# Mutating an antibody Fv against a bacterial DUF4248 domain-containing protein

Target sequence: MSAVAEPDYERVAHAHQVAIYRAMTPQQRLQLGLRMNRTMRTLLAAGFRARHPAWTKAEVQRAVSDRILHARTG

Starting Fv, with each chain numbered sequentially: VH: QVQLQESGGDLVKPGGSLRLSCAASGFIFIMYPMNWVRQAPGKGLEWLSSIDSLFRYINYADSVKGRFTISRDNAKNSLYLQMNSLRAEDTAVYYCARLEQTETGDIYAEYWGQGTLVTVSS VL: QSALTQPPSASGSPGQSVTISCTGTSSDIGGSDYVSWYQQHPGKAPKLMIYEDSKRPSGVPDRFSGSKSGNTASLTVSGLQAEDEADYFCSSDAGAFTLVFGGGTKLTVL

Modelled complex:
Amino acid sequence: MSAVAEPDYERVAHAHQVAIYRAMTPQQRLQLGLRMNRTMRTLLAAGFRARHPAWTKAEVQRAVSDRILHARTG
Amino acid sequence: QVQLQESGGDLVKPGGSLRLSCAASGFIFIMYPMNWVRQAPGKGLEWLSSIDSLFRYINYADSVKGRFTISRDNAKNSLYLQMNSLRAEDTAVYYCARLEQTETGDIYAEYWGQGTLVTVSS
Amino acid sequence: QSALTQPPSASGSPGQSVTISCTGTSSDIGGSDYVSWYQQHPGKAPKLMIYEDSKRPSGVPDRFSGSKSGNTASLTVSGLQAEDEADYFCSSDAGAFTLVFGGGTKLTVL
């Protein structure tokens, strides 16, 4: 489906999310960033636990933090 | 004031379909993962499904996978559960809840609606 | 189906303390997972009483306390009052936005 002819379901949903974000105050945008970081940690931790079932919580969290820092520099 | 209100519970026959809604207010809806939890009469709590808009993540309990579909409309501050191929064991009170995340990303449910009753019976 | 085991019932007299246990495997409670506790009166929605093993939300009295050791979490209700008569459920994060609930404990105030 071409986005030029009619909006598809995913593209319309994405555009709506962007509009909500742009209407936020600076404080709300900071809160959104903090929640995105927490969600990213949730998903990364789940992946590391699945690949490394013997790891402790500390090892998983260290790997999560390491991935986040190296992605920014990388 | 965070408020959650479920609706759409009804009496339906086995094999039927039903769509539940949860109206949210008092918070920025898109920021929070949401879930559905049910409780059969006289029984415990059973997590069914969670949805997060920030990374578009959805997960389902095995008991409902393939039959139930969670969705949300962030413009309307509403969460939905489409329930198909209903069975007698789906009879329960259905709750929506807002999930909180710890700084390490663990989850718990702080805010709950009052629930809506679904009865599946001939 | 619950991976978290709670006693089906507990009881105590007014003014006493009662402790409700919640036991799981190392993948449920032990190593990396936080535990939460919910109170539910008949016909009402669950109410969060404890999160992150031992923290109380605003408005929950300090006579409710939580702890965790090894694979067992505990909810202690001190100074027991009649309104504490309810069902109590423990819960943990099973990963990827999945919650696991214990089977529940009916607390009776004698």
């Amino acid at each position: 489906m071409s986005a030029v002819a009619e909006p598809d379901y995913e593209r319309v949903a994405h555009a709506h999310q962007v509009a909500i974000y742009r209407a936020m105050t600076p404080q709300q945008r900071l809160q959104l960033g903090l929640r995105m970081n927490r969600t990213m940690r949730t998903l990364l931790a789940a992946g590391f636990r699945a690949r490394h079932p013997a790891w402790t919580k500390a090892e998983v969290q260290r790997a999560v933090s390491d991935r986040i820092l190296h992605a920014r520099t990388g | 004031q965070v408020q959650l209100q479920e609706s759409g519970g009804d009496l339906v026959k086995p094999g039927g379909s039903l769509r539940l809604s949860c109206a949210a207010s008092g918070f920025i809806f898109i920021m929070y993962p949401m879930n559905w939890v049910r409780q059969a009469p006289g029984k415990g709590l059973e997590w069914l499904s969670s949805i997060d808009s920030l990374f578009r993540y959805i997960n389902y309990a095995d008991s409902v996978k393939g039959r139930f579909t969670i969705s949300r409309d962030n413009a309307k501050n509403s969460l939905y559960l489409q329930m198909n191929s209903l069975r007698a064991e789906d009879t329960a009170v259905y709750y929506c809840a807002r999930l909180e995340q710890t700084e390490t990303g663990d989850i718990y449910a702080e805010y709950w609606g009052q629930g809506t009753l679904v009865t599946v019976s001939s | 189906q619950s991976a978290l085991t709670q006693p089906p019932s507990a009881s105590g007299s007014p003014g006493q303390s009662v402790t409700i246990s919640c036991t799981g495997t190392s993948s449920d409670i032990g190593g990396s997972d936080y535990v939460s506790w919910y109170q539910q009166h008949p016909g009402k929605a669950p109410k969060l009483m404890i999160y992150e093993d031992s923290k109380r939300p605003s408005g929950v009295p300090d006579r409710f306390s939580g702890s965790k050791s090894g694979n067992t979490a505990s909810l202690t209700v001190s100074g027991l009052q009649a309104e504490d008569e309810a069902d109590y459920f423990c819960s943990s994060d099973a990963g990827a936005f999945t919650l696991v609930f214990g089977g529940g404990t009916k607390l009776t105030v004698l």

All structures and binding effects here are computed predictions, not experimental observations.

## CDR-H3 and the CDR1 loops

Is heavy T104L a gain, a loss or neutral for binding?

Prediction: Neutral. Leucine rests against target Q61 as threonine does, while heavy D106 loses its salt bridge to target R49. A greasier side chain seems to offer little beside this polar residue, and the starting design remains the current lead.

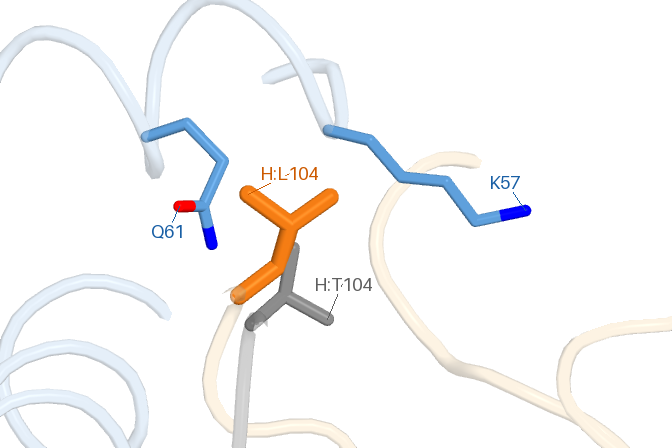
Heavy T104L near target K57 and Q61, with the old side chain gray, the new one orange and target residues blue. Dashes in these pictures mark polar contacts in a single prediction; some don't hold up in repeat predictions, and the text doesn't count them.

Could you say whether heavy Q101T+T104R is favourable for binding?

Prediction: Yes, favourable, and this mutant becomes the current lead. In CDR-H3, T101 keeps glutamine's packing and backbone hydrogen bond with target R38 but gives up the bonds to T39 and T42. Heavy R104 still touches target Q61. Heavy Y32 gains a hydrogen bond to target R35, and a salt bridge from light D33 replaces the packing of light S32 and Y34 on target K57. Neither mutation can be credited alone.

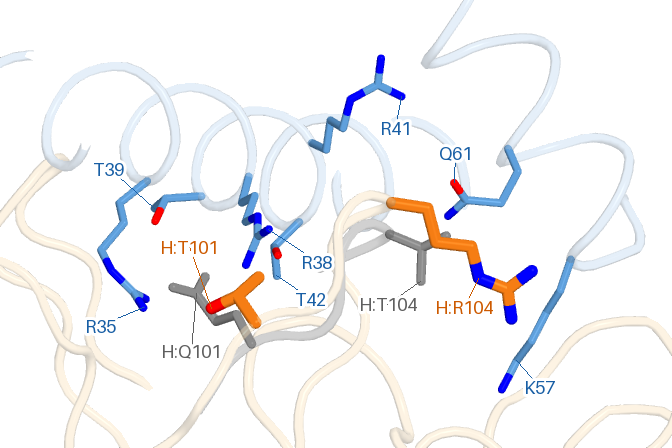
Heavy Q101T+T104R with target R35, R38, T39, T42 and Q61.

Does heavy Y32P improve binding, or is it a liability?

Prediction: It's a severe liability, with no reliable bound pose. The CDR-H1 tyrosine lies against target R35 and hydrogen-bonds to it. Proline has neither the aromatic face nor the hydroxyl, and may also distort the loop.

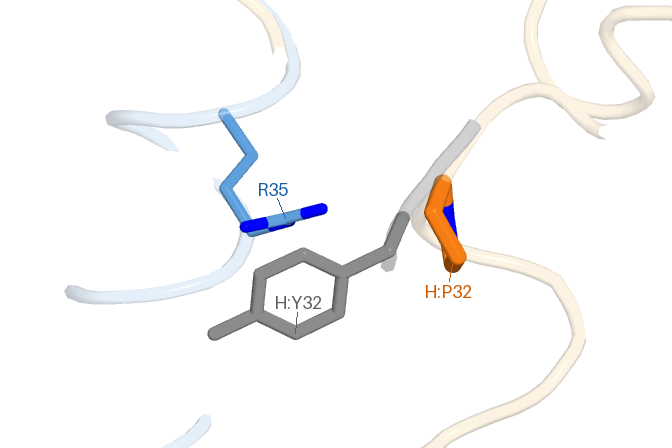
Heavy Y32P beside target R35.

Does the light D33L mutant gain or lose affinity?

Prediction: Neither; affinity is about the same. The CDR-L1 aspartate forms a salt bridge with target K57, which leucine only grazes. Light S32 picks up contact with that lysine, while heavy R56 loses its bridge to target E10. The K57 bridge appears dispensable.

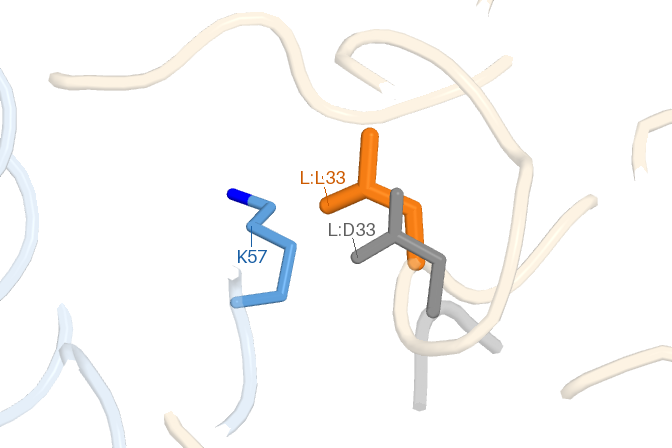
Light D33L beside target K57.

Does the heavy R104Q mutant bind more tightly than the current lead?

Prediction: No, about as tightly. Glutamine exchanges arginine's packing on target Q61 for a backbone hydrogen bond, so the positive charge seems unnecessary.

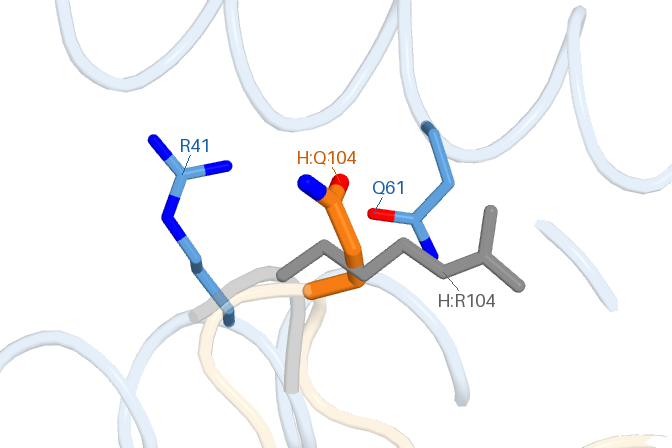
Heavy R104Q near target R41 and Q61.

## CDR-H2 and heavy position 104

Would you label heavy L54I a gain, a loss or neutral?

Prediction: Neutral. This CDR-H2 leucine sits against target R35 and M36, and isoleucine keeps both while also reaching L32. Either hydrophobic shape appears to suit the patch.

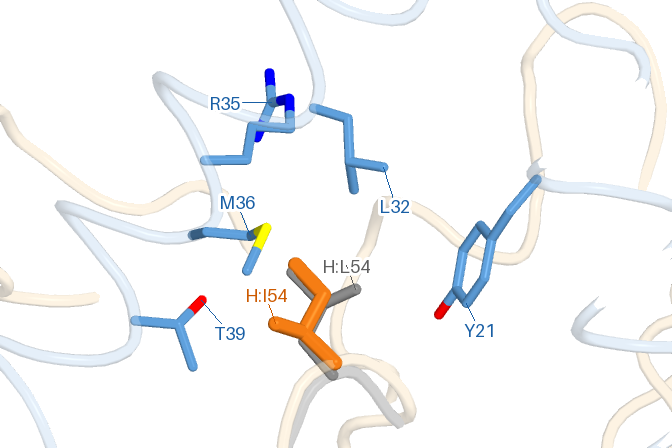
Heavy L54I with target L32, R35 and M36.

Is heavy F55W a favourable change for binding the target?

Prediction: No, unfavourable. Phenylalanine nestles among target M36, T39, M40 and L43, whereas tryptophan finds no lasting contact. Heavy M31 also lets go of target M24, and heavy L54 of target R35, although heavy E100 gains a salt bridge to target R38. The larger ring probably doesn't fit this mostly hydrophobic site.

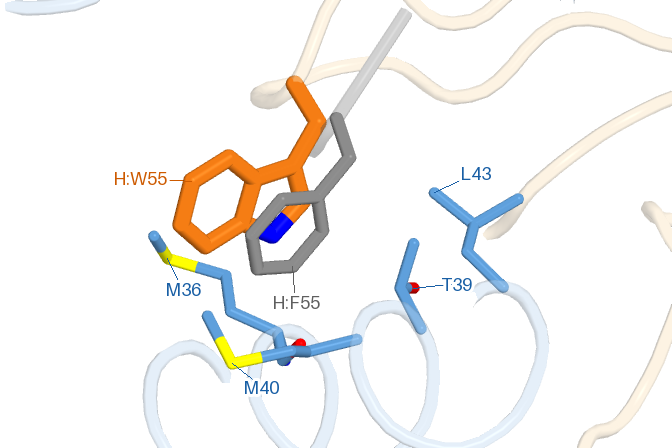
Heavy F55W with target M36, T39, M40 and L43.

Is heavy R104M an improvement or a liability for binding?

Prediction: Neither; it's neutral. Methionine leans on target Q61 as arginine does, and the bridge from light D33 to target K57 disappears. Again, arginine seems to provide nothing essential here.

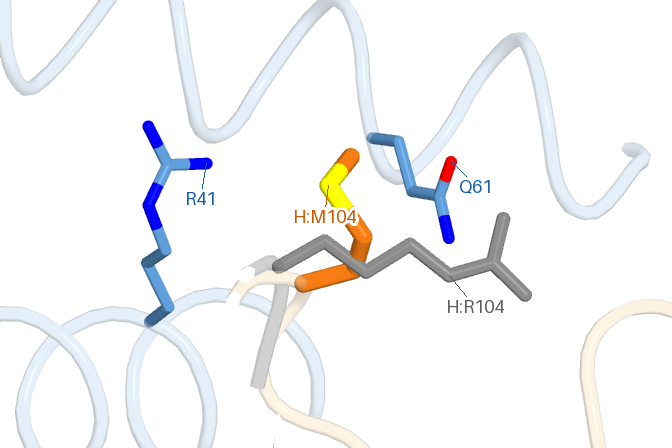
Heavy R104M near target R41 and Q61.

Tell me whether the heavy Y57P mutant gains or loses affinity.

Prediction: It loses a great deal of affinity. Proline still touches target L43 as tyrosine does, but heavy F55 loses contact with target M40. That small change hardly explains so large a drop; proline may strain the CDR-H2 backbone that positions F55.

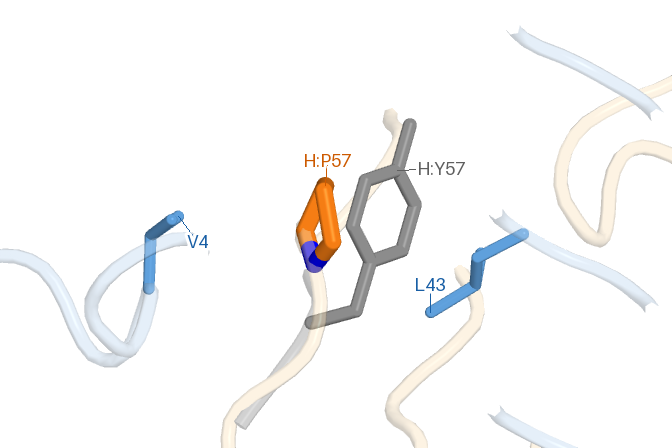
Heavy Y57P with target V4 and L43, the old binder overlaid on the new pose.

## Around target R38 to R49

Does the light D28N+F97S mutant bind more tightly than the current lead?

Prediction: No, far less tightly, and no dependable pose emerges. Light D28 in CDR-L1 has no stable target contact, while F97 in CDR-L3 covers target T39, T42 and L43. Replacing that ring with a small, polar serine is the likelier cause, but the mutations are not tested separately.

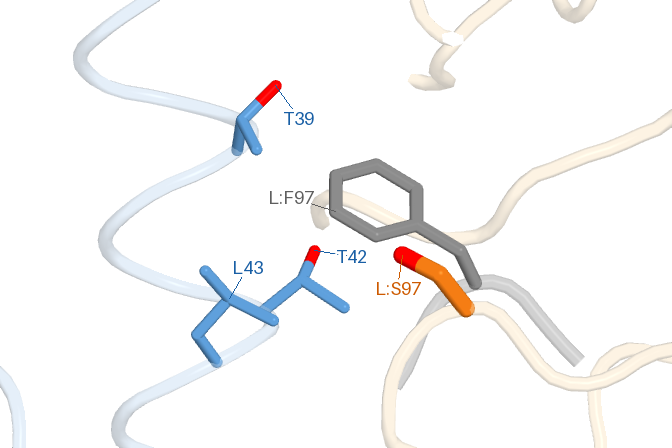
Light F97S with target T39, T42 and L43.

Does heavy T101I count as a gain, a loss or neutral?

Prediction: Neutral. Isoleucine preserves the packing and backbone hydrogen bond with target R38 and adds contact with T39. Heavy L54 reaches target L32, while heavy R56 loses its bridge to target E10. Both side chains branch close to the backbone, and threonine's hydroxyl seems optional in this lead.

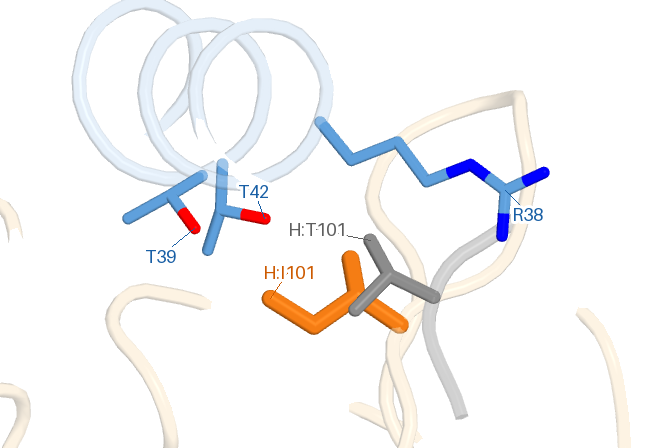
Heavy T101I with target R38, T39 and T42.

Could you say whether heavy T101R favours binding?

Prediction: No, it is strongly unfavourable, leaving no trustworthy pose. Where threonine fits against target R38, arginine would bring a long, positive side chain close to both R38 and R35. Repulsion and crowding are plausible causes.

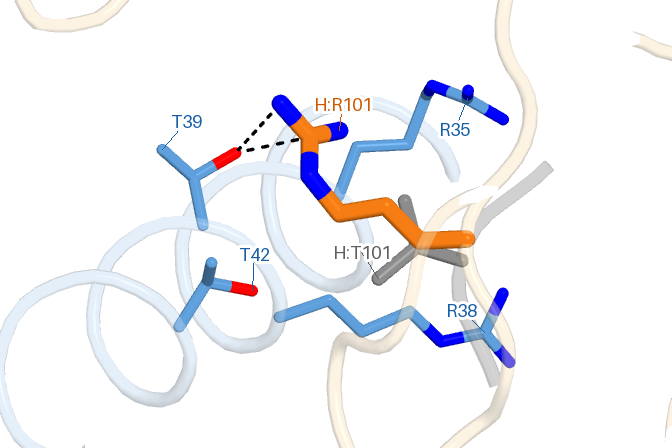
Heavy T101R with target R35, R38, T39 and T42.

Does heavy I30V + light S32R improve binding, or is it a liability?

Prediction: Neither; it's neutral, although the pose shifts. In CDR-H1, the smaller valine keeps target I20 but loses Q17 and Y21. Light S32 only brushes target K57 and A58, whereas arginine presses against target R49 despite their like charges. Heavy S53 and L54 gain backbone hydrogen bonds to target H16 and Q17, respectively, while CDR-H3 loses packing on target R38 and a bond to T42. These changes may offset one another.

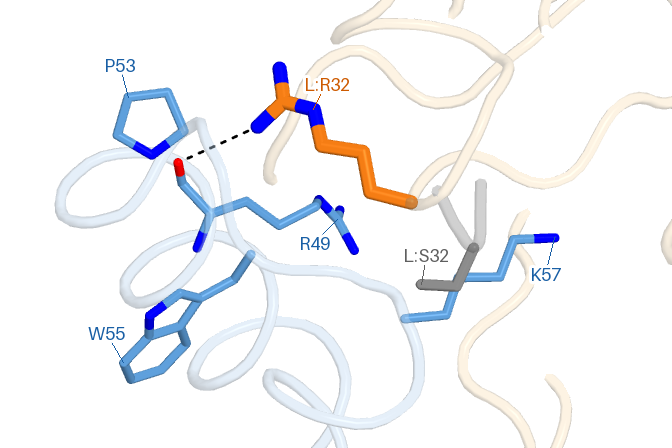
Light S32R with target R49, P53, W55 and K57, the old binder overlaid on the new pose.

## The stretch from target A46 to Q61

Does the heavy R104D mutant gain or lose affinity for the target?

Prediction: It gains affinity and becomes the current lead. Aspartate replaces packing on target Q61 with a backbone hydrogen bond. Glutamine makes such a bond without benefit, so the negative charge probably matters, perhaps because target R41 is nearby.

Elsewhere, heavy E100 gains a salt bridge to target R38, heavy T101 contacts target T42, and light S32 meets target R49. Hydrogen bonds from heavy Y32 to target R35 and heavy G105 to target T42 are lost, as is the bridge from light D33 to target K57.

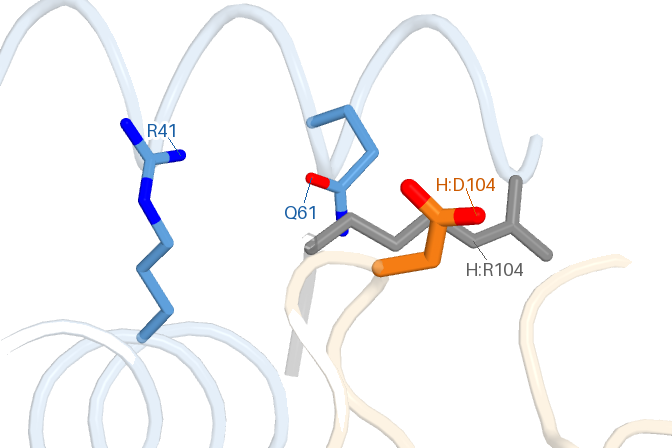
Heavy R104D near target R41 and Q61.

Does the light D93E mutant bind more tightly than the current lead?

Prediction: Yes, more tightly, so it takes over as the current lead. In CDR-L3, glutamate keeps aspartate's salt bridge to target R49 and adds packing on A46. Light S32 gains a backbone-to-backbone hydrogen bond with target W55 and contact with V60, and heavy T101 hydrogen-bonds to target R35, while light D33 moves off R49. The extra methylene may let the bridge persist as neighbouring loops settle more closely.

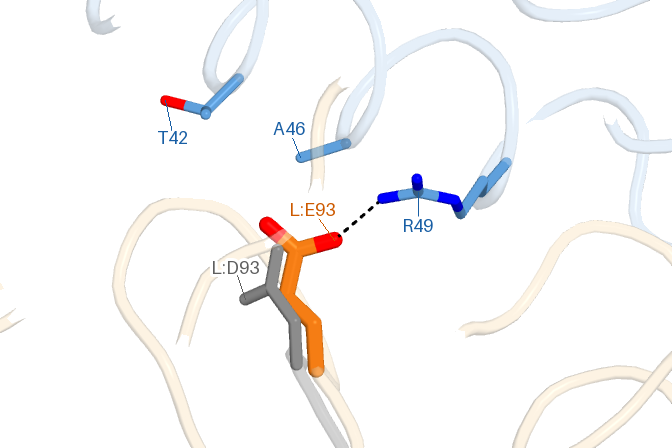
Light D93E with target T42, A46 and R49.

In this new background, is light D33L a gain, a loss or neutral?

Prediction: Neutral. Aspartate now only skims target R49 and K57. Leucine makes contact with R49, but heavy D104 loses its backbone hydrogen bond to target Q61. As before, this position seems not to need its charge.

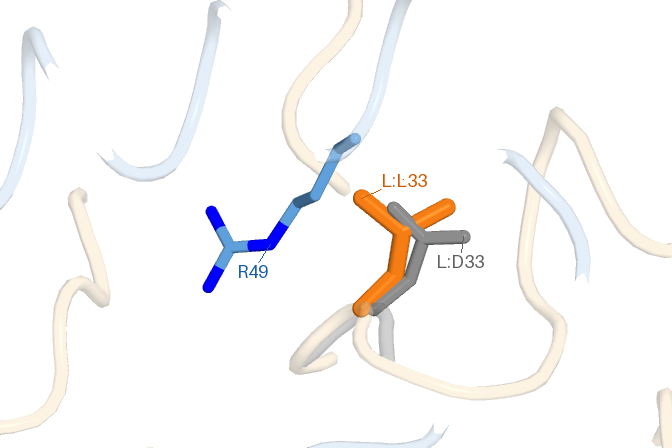
Light D33L beside target R49.

## What the target asks of a binder

The best design overall carries heavy Q101T+T104D and light D93E. It is predicted to bind far better than the starting Fv, with a confidently modelled interface.

Final sequence: VH: QVQLQESGGDLVKPGGSLRLSCAASGFIFIMYPMNWVRQAPGKGLEWLSSIDSLFRYINYADSVKGRFTISRDNAKNSLYLQMNSLRAEDTAVYYCARLETTEDGDIYAEYWGQGTLVTVSS VL: QSALTQPPSASGSPGQSVTISCTGTSSDIGGSDYVSWYQQHPGKAPKLMIYEDSKRPSGVPDRFSGSKSGNTASLTVSGLQAEDEADYFCSSEAGAFTLVFGGGTKLTVL

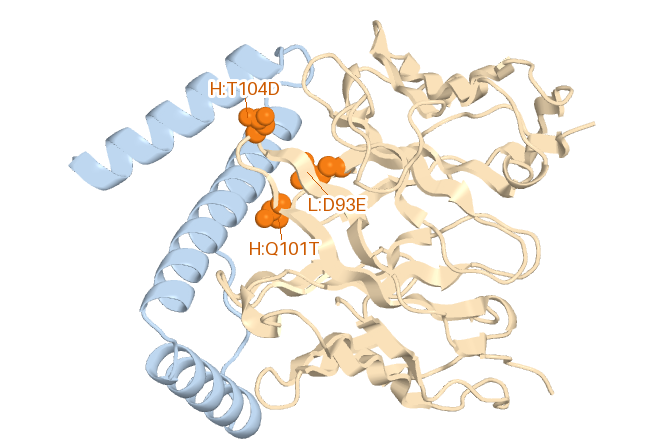
The final complex, with the target pale blue, the binder pale orange and side chains that differ from the start as orange spheres.

The predictions favour a hydrophobic core on the target's helical face: phenylalanine at heavy 55 against target M36, T39, M40 and L43, supported by heavy Y57 and light F97, with leucine or isoleucine at heavy 54. Heavy Y32 lies against target R35, while heavy I28, I30 and M31 extend the packing over target Q17 to R35.

Around that core, the models favour acidic side chains facing a positively charged surface: heavy E100 by target R35 and R38, glutamate at light 93 by target R49, and aspartate at heavy 104 by target Q61. Heavy 101 suits a compact, uncharged threonine or isoleucine, and light 33 tolerates either aspartate or leucine.

The predictions argue against proline at heavy 32 or 57, tryptophan at heavy 55, arginine at heavy 101 and, probably, removing the aromatic ring at light 97.